# Refining a minibinder against a Panacea domain protein

The target is an antitoxin SocA-like Panacea domain-containing protein from Fusobacteriales, or possibly one domain of it.

Target sequence: MYDVNKIADWFIWYNEYIRNFKDEDTDNISNMKLQKLLFYAQSAFLAIKGQPLFKNEILAWEHGPVIKEIYDKYKNKGNQGITEYNVDDIKDISKDDTNLLIDIYNLFAEYSAWGLRNLTHSETPWKSTKRNEVIKTDKMASTFKEKYLEA

Starting minibinder, 92 residues: MSELEELLERIIEKIKREAVGLGEFSEAAMFNLKTLMAKRKQDLESGAATEEEVIAKVREDLEILQEQVKDESEEARKLAKELMDMFEEYVG

Backbone model:
């Protein structure tokens, strides 16, 4: 398990790497998009590795799944892109975990933040959870497995 | 500009030239190292870190890279080795 800030910084760094060296049309990651990427990363780790990526609970807010600590950190950005990260935080992620994070980025980062919001609203984890309550990890794992791992 | 700063710039430029196309994980690992080298260079230039501190961090970063790519392609392993050799030639 990792501090959620390491995972957030990894997504921000990876998006900047993609934007600067692979696809210049890539947008900066907004707070809303970052929340959704973290939600899907946690869901994938629960489904594939049988354990959480980070310890933080994910809440069912009006605009989708949210990790409060990360929301509070970036709430002053509004819907602006996030480009700042701590470089030394991202180097201690294992190779196997990094490969899974790359897969999650590739699958979901091409969606707009609004597209991901709509996607999470259509899925059982958010739909079955009362607003402002904790999304249950067993629903995150089972939905991810059914929808994204079963072809 | 110090010899260490020049070394770090040469490492950065070599990654930019040679890391594209190594495979998704290997390329990401090389560009992660590039990001670290740029940070080390900035810390040295601004006085935020001493030469000794930078040397220690660069060695650790390069050792981690070699471990990360040990099971990757021959091209990725060769690049990681070349980067370490450049550093070792500088430090003696």
């Amino acid at each position: 398990m990792y501090d959620v800030n390491k995972i957030a910084d990894w997504f921000i760094w990876y998006n900047e790497y993609i934007r600067n060296f692979k696809d210049e049309d890539t947008d900066n990651i907004s707070n809303m998009k970052l929340q959704k990427l973290l939600f899907y990363a946690q869901s994938a780790f629960l489904a594939i590795k049988g354990q959480p990526l980070f310890k933080n609970e994910i809440l069912a807010w009006e605009h989708g799944p949210v990790i409060k600590e990360i929301y509070d950190k970036y709430k002053n950005k509004g819907n602006q892109g996030i480009t700042e990260y701590n470089v030394d935080d991202i180097k201690d992620i294992s190779k196997d975990d990094t490969n899974l994070l790359i897969d999650i980025y590739n699958l979901f980062a091409e969606y707009s933040a609004w597209g991901l919001r709509n996607l999470t609203h259509s899925e059982t984890p958010w739909k079955s959870t009362k607003r402002n309550e904790v999304i249950k990890t067993d629903k995150m794992a089972s939905t991810f497995k059914e929808k994204y791992l079963e072809a | 500009m110090s010899e260490l700063e020049e070394l770090l710039e040469r490492i950065i430029e070599k990654i930019k030239r040679e890391a594209v196309g190594l495979g998704e994980f290997s390329e990401a690992a090389m560009f992660n190292l590039k990001t670290l080298m740029a940070k080390r260079k900035q810390d040295l230039e601004s006085g935020a870190a001493t030469e000794e501190e930078v040397i220690a961090k660069v060695r650790e970063d390069l050792e981690i890279l070699q471990e990360q790519v040990k099971d990757e392609s021959e091209e990725a392993r060769k690049l990681a080795k070349e980067l370490m050799d450049m550093f070792e030639e500088y430090v003696g």

The site is mostly helical. The target offers aromatic side chains (Trp13, Tyr17, Phe21), aliphatic ones (Val87, Ile90, Ile102) and charges (Lys22, Asp88, Lys91, Lys95). The binder lays its second helix across them, adding salt bridges from its third helix and a loop.

Each round mutates the parent sequence, meaning the best binder so far. All structures and binding effects here are model predictions, so experiments might disagree.

## 1. Phe25 to Tyr, Arg40 to Thr

On the binder's second helix, Phe25 rests against target Lys95, Thr98 and Asn99, while Arg40 pairs with target Asp88 close to Lys91.

Computed binding goes down sharply. Tyr25 keeps the Lys95 and Thr98 contacts, but Thr40 has no lasting partner. Losing the arginine's salt bridge may be the cost, although binder Lys57 now pairs with Asp88 instead.

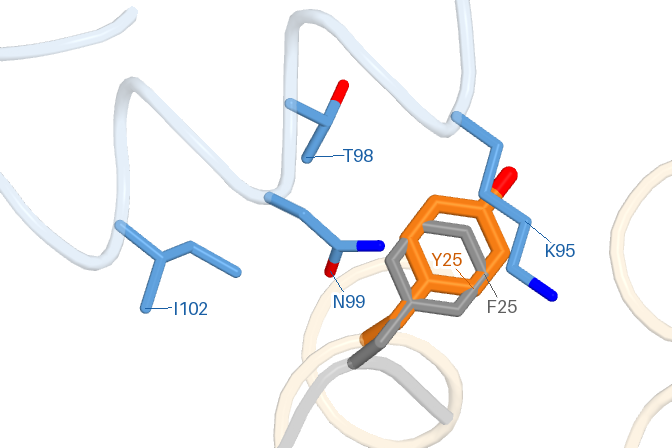
Phe25 to Tyr, with the old side chain gray, the new one orange, and target Lys95, Thr98, Asn99 and Ile102 blue. Throughout, dashed lines are the polar contacts of just the one model drawn; the discussion ignores those that don't recur across predictions.

## 2. Asp61 to His, Glu72 to Asp

Both binder acids form salt bridges: Asp61 from the third helix to target Lys91, and Glu72 from a loop to target Lys95.

The pair is predicted to be strongly deleterious. The variant cannot be placed reliably, so its contacts are unknown. Removing one acid and shortening the other may loosen the hold on both lysines.

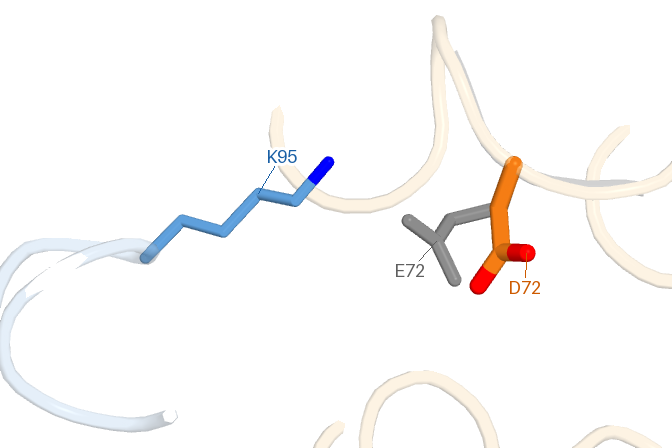
Glu72 to Asp near target Lys95, with the variant overlaid on the parent's pose.

## 3. Asn32 to Phe, Asp61 to Gly

Asn32, on the binder's second helix, lies against target Trp13 and Ile90, and Asp61 pairs with target Lys91.

This variant comes out behind in the prediction. The binder shifts, putting Phe32 against different target residues, including Ile48, Leu100 and Phe144, while Gly61 holds nothing. The ring may be too bulky for the original site, and glycine may weaken the helix.

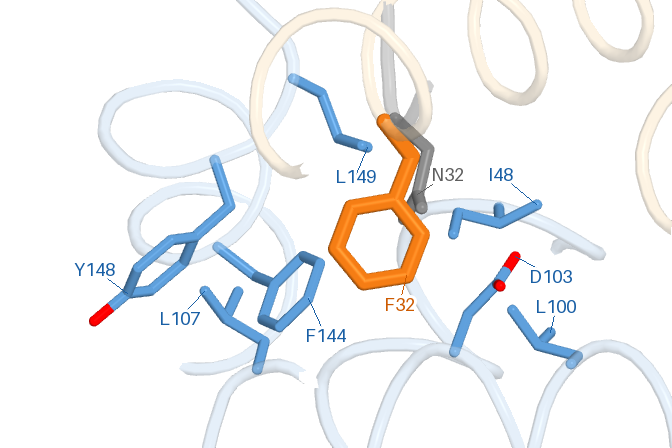
Asn32 to Phe among target Ile48, Leu100, Leu107 and Phe144, with the old binder overlaid on the new pose.

## 4. Asn32 to Val, Gln68 to Met

Binder Asn32 meets target Trp13 and Ile90, whereas Gln68, on the third helix, only grazes target Lys95.

The result is expected to be a much weaker binder. No dependable pose emerges to explain why, though valine's branching near the backbone generally suits helices poorly.

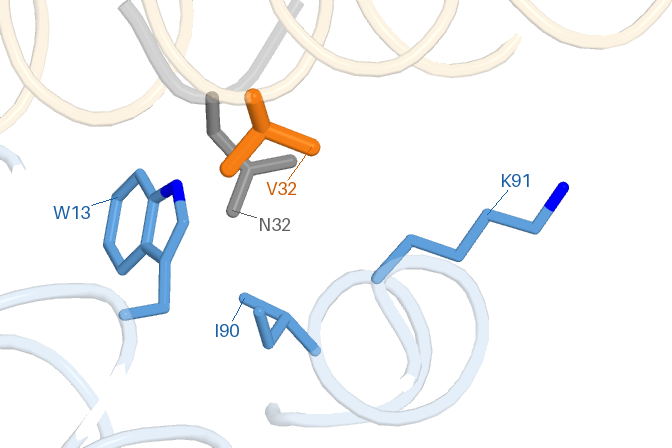
Asn32 to Val beside target Trp13, Ile90 and Lys91.

## 5. Phe25 to Tyr, Lys34 to Val

Binder Phe25 touches target Lys95, Thr98 and Asn99. Farther along the same helix, Lys34 leans on target Phe21.

Computed binding goes up, and this becomes the parent sequence. Tyr25 retains Lys95 and Thr98, Val34 makes no steady contact, and binder Ile64 settles against target Lys91. Since Tyr25 also appears in round 1, the partner mutation probably makes the difference. Removing a charge beside Phe21 may help.

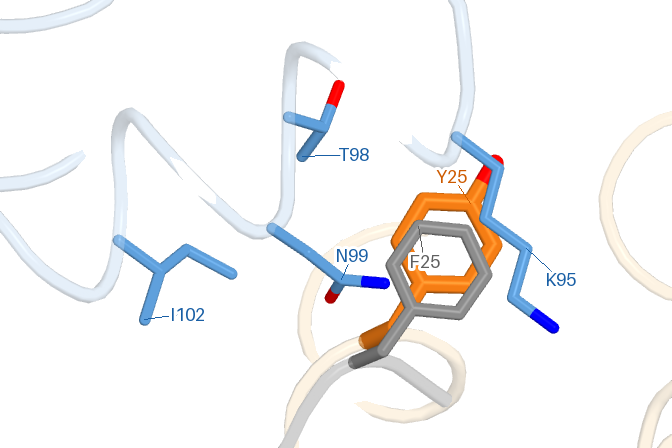
Phe25 to Tyr beside target Lys95, Thr98, Asn99 and Ile102.

## 6. Val34 to Leu, Thr35 to Ala

Binder Val34 lacks a steady partner. Its neighbor Thr35 hydrogen-bonds to target Trp13 and sits against Trp13, Tyr85 and Val87.

Together the mutations are predicted to stabilize the complex, and both are kept. Leu34 reaches target Phe21, Ala35 merely brushes the threonine's former partners, and binder Glu27 regains a hydrogen bond to target Tyr17 that was lost in round 5. Nonpolar cover for Phe21 and less crowding at Trp13 could both contribute.

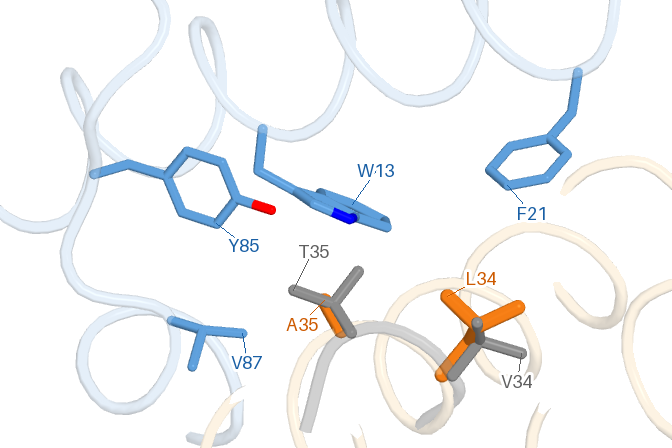
Thr35 to Ala and Val34 to Leu with target Trp13, Phe21, Tyr85 and Val87.

## 7. Val20 to Tyr, Phe31 to Leu

Val20, in a binder loop, skims target Lys22. Phe31, on the second helix, lies against target Tyr17 and Phe21.

The prediction puts this variant far behind. Tyr20 hardly reaches Phe21, and although Leu31 still touches both rings, binder Leu36 and Ile64 come away from target Lys91. Leucine may be a poor substitute for a flat ring among aromatics.

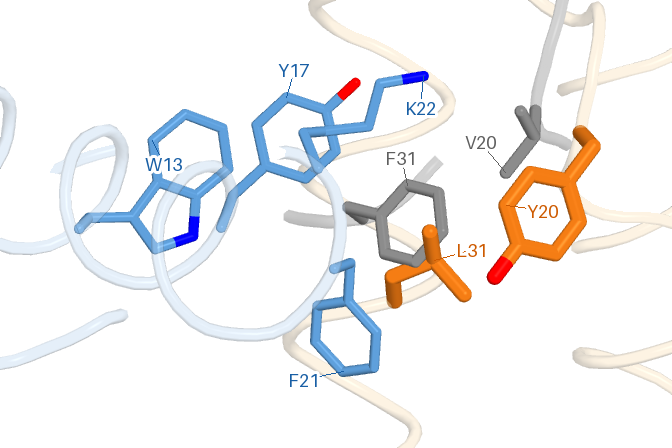
Phe31 to Leu and Val20 to Tyr with target Trp13, Tyr17, Phe21 and Lys22.

## 8. Ala28 to Ile, Ala35 to Val

Both alanines of the binder's second helix touch lightly: Ala28 at target Trp13, Tyr14, Tyr17 and Ile102, and Ala35 at target Trp13, Tyr85 and Val87.

Computed binding drops steeply. Both larger residues make fuller contact, yet binder Glu24 loses its hydrogen bond to target Asn106, and binder Lys16 leaves target Phe21. The added bulk may prop the helix out of position.

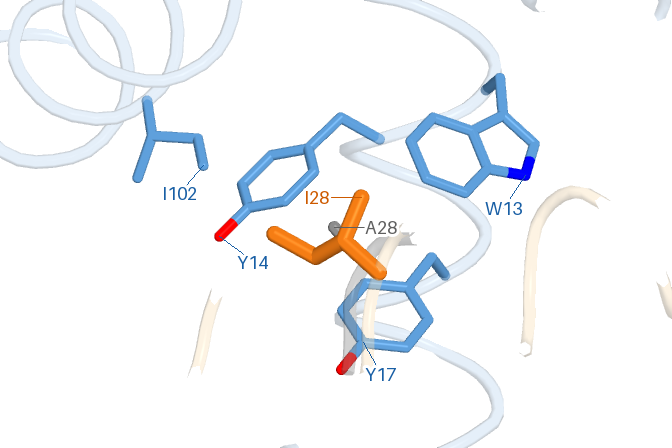
Ala28 to Ile among target Trp13, Tyr14, Tyr17 and Ile102.

## 9. Ala35 to Val, Ile64 to Asp

Binder Ala35 brushes target Trp13, Tyr85 and Val87, while Ile64, on the third helix, rests on target Lys91.

These changes are predicted to destabilize the complex considerably. Val35 presses on Val87, Asp64 scarcely meets Lys91 despite its opposite charge, and binder Asn32 loses target Ile90. Val35, shared with round 8, is a suspect, though it is never tested alone.

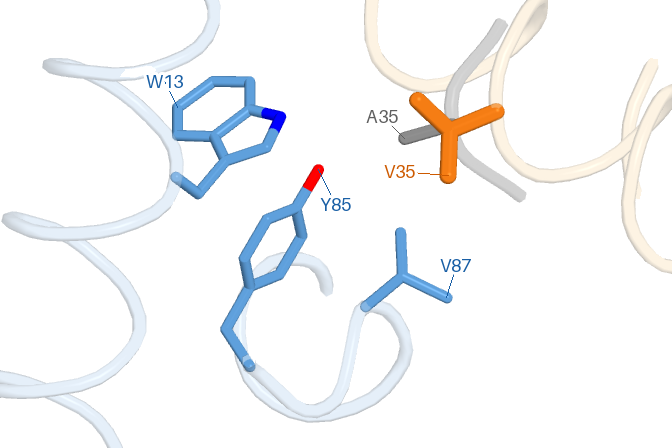
Ala35 to Val beside target Trp13, Tyr85 and Val87.

## 10. Glu27 to Gly, Ala35 to Ile

Binder Glu27 hydrogen-bonds to target Tyr17 and forms a salt bridge with Lys22. Binder Ala35 sits lightly by target Trp13, Tyr85 and Val87.

A far weaker binder is expected. Gly27 only grazes Tyr17, and Ile35 contacts Val87. Lost polar bonds, a more flexible helix and crowding at position 35 are all plausible causes.

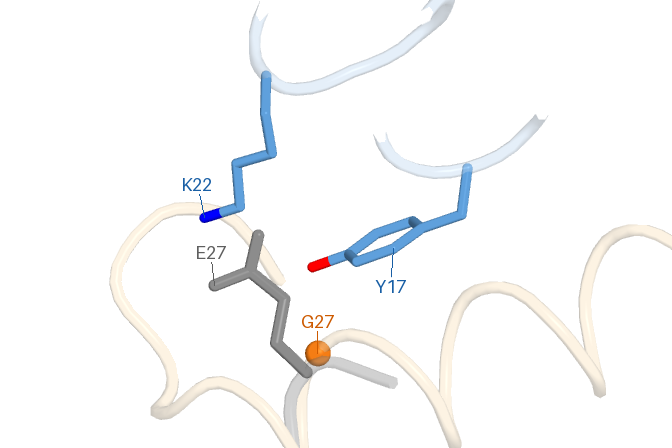
Glu27 to Gly near target Tyr17 and Lys22.

## 11. Lys16 to Val, Glu24 to Val

Lys16 reaches target Phe21 from the binder's first helix. Glu24, on the second, touches target Ile102 and hydrogen-bonds to Asn106, close to the like-charged Asp103.

The predicted effect is severely deleterious. Val24 keeps only Ile102, and neither Val16 nor binder Leu34 holds Phe21. These losses apparently outweigh any relief from charge repulsion.

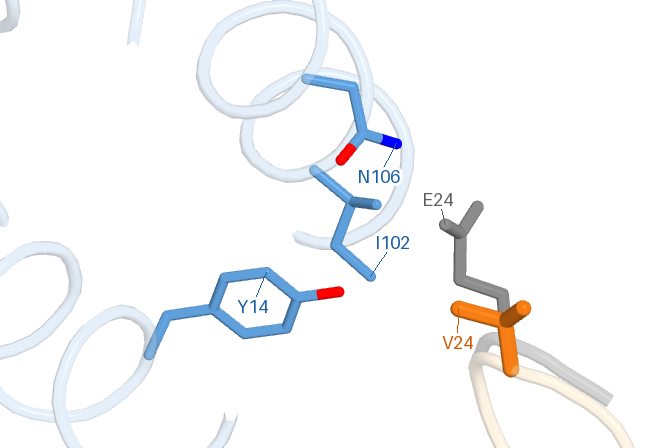
Glu24 to Val with target Tyr14, Ile102 and Asn106.

## 12. Glu60 to Val, Ile64 to Ala

From the binder's third helix, Glu60 now only skims target Lys91, while Ile64 lies against it.

Computed binding is about unchanged, and the parent sequence stays. Neither new residue keeps a steady contact, suggesting that these contacts with Lys91 are dispensable.

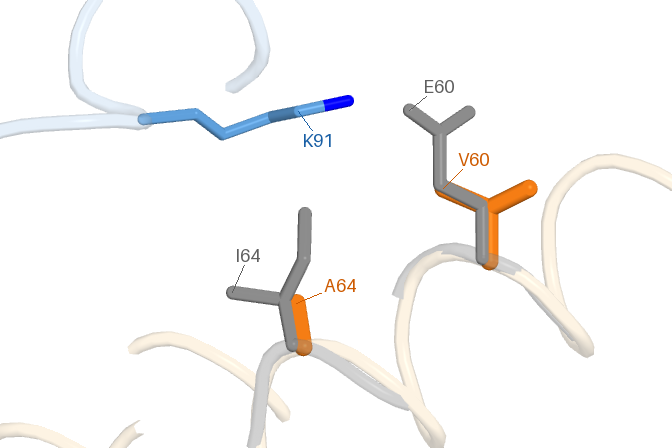
Ile64 to Ala and Glu60 to Val near target Lys91.

## 13. Asn32 to Leu, Gln68 to Ala

Binder Asn32 sits against target Trp13 and Ile90, and Gln68 now grazes target Lys91.

The pair is predicted to be beneficial and joins the parent sequence. Leu32 contacts Trp13, Ile90 and Lys91, Ala68 brushes target Lys95, and binder Glu60 regains its salt bridge to Lys91. Leucine plausibly fits this largely nonpolar spot, being smaller than phenylalanine and more comfortable in a helix than valine. Ala68 may also contribute.

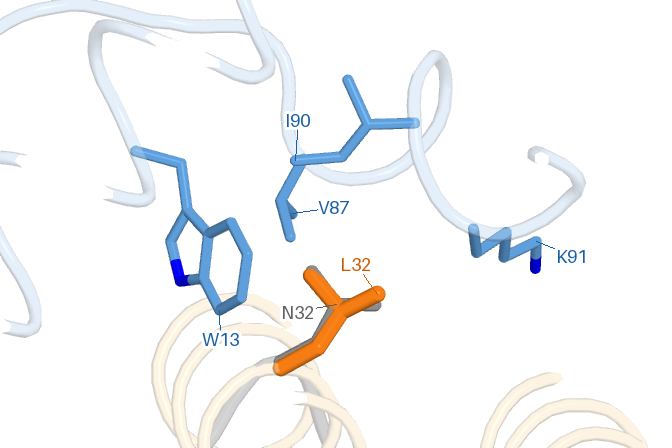
Asn32 to Leu among target Trp13, Val87, Ile90 and Lys91.

## 14. Phe31 to Leu, Leu34 to Arg

Binder Phe31 spans target Tyr17 and Phe21, and binder Leu34 also covers Phe21.

This combination falls far behind in the prediction. Leu31 keeps only Tyr17, while Arg34 lies on Phe21. Together with round 7, this hints that position 31 needs its ring, though returning a charge to position 34 may also hurt.

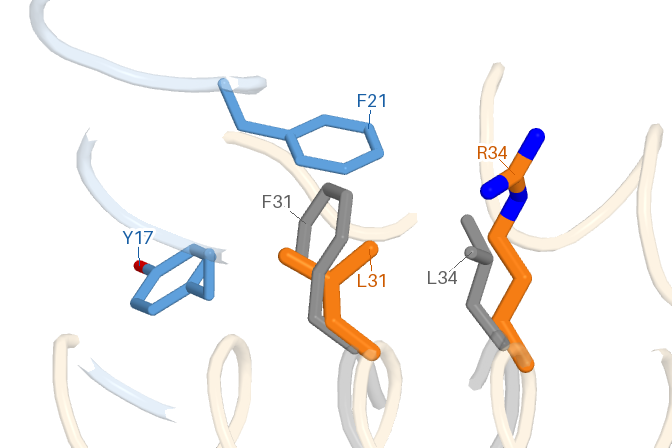
Phe31 to Leu and Leu34 to Arg with target Tyr17 and Phe21.

## 15. Lys39 to Thr, Asp61 to Ala

Lys39, on the binder's second helix, touches target Val87 and pairs with Asp88. Binder Asp61 pairs with target Lys91 but lies near the like-charged Asp88.

The mutations are predicted to be neutral and are not kept. Thr39 retains Val87, and Ala61 has no steady partner. Neighboring charges may cover for the lost bridges, so losing Asp61 need not explain rounds 2 and 3.

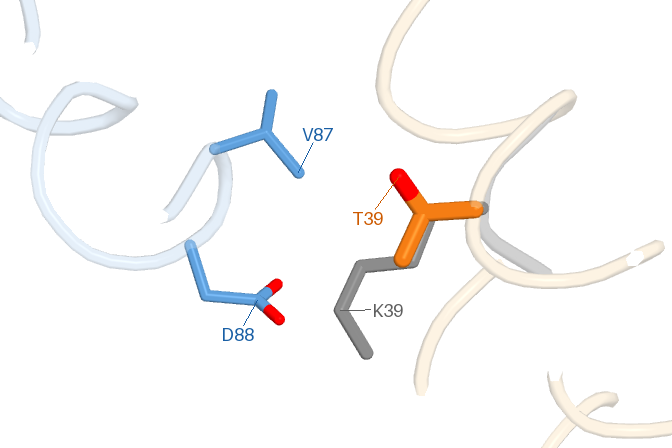
Lys39 to Thr beside target Val87 and Asp88.

## What the target wants

The best design comes from round 13 and is expected to be a much stronger binder than the start. It carries Phe25 to Tyr, Asn32 to Leu, Lys34 to Leu, Thr35 to Ala and Gln68 to Ala.

Final sequence: MSELEELLERIIEKIKREAVGLGEYSEAAMFLLLALMAKRKQDLESGAATEEEVIAKVREDLEILQEAVKDESEEARKLAKELMDMFEEYVG

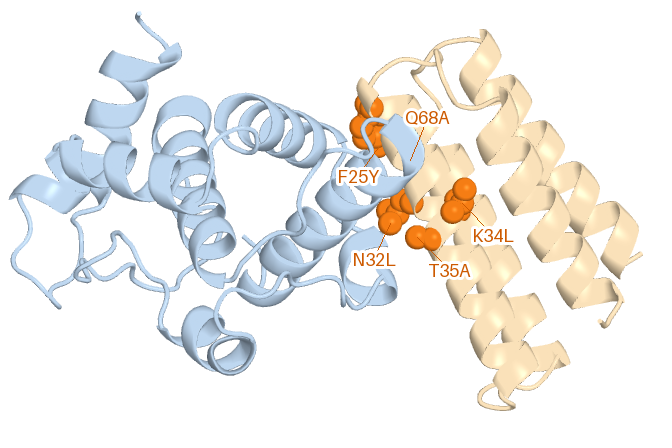
The final complex, with the target pale blue, the binder pale orange and the mutated side chains as orange spheres.

Because every round pairs two mutations, preferences at single positions are inferences. The predictions favor a nonpolar face on the binder's second helix: an aromatic ring at 31 for target Tyr17 and Phe21, leucine at 32 for Trp13 and Ile90, and leucine at 34 for Phe21. They favor small alanines at 28 and 35, and accept tyrosine at 25.

Around that face, they favor keeping binder Glu24 for target Asn106, Glu27 for target Tyr17 and Lys22, and probably Lys16, Arg40 and Glu72 for target Phe21, Asp88 and Lys95, respectively. Binder positions 39, 60, 61 and 64 tolerate some smaller, uncharged replacements. The changes to avoid appear to be added bulk at 28 or 35, phenylalanine or valine at 32, positive charge at 34, and glycine within the helices.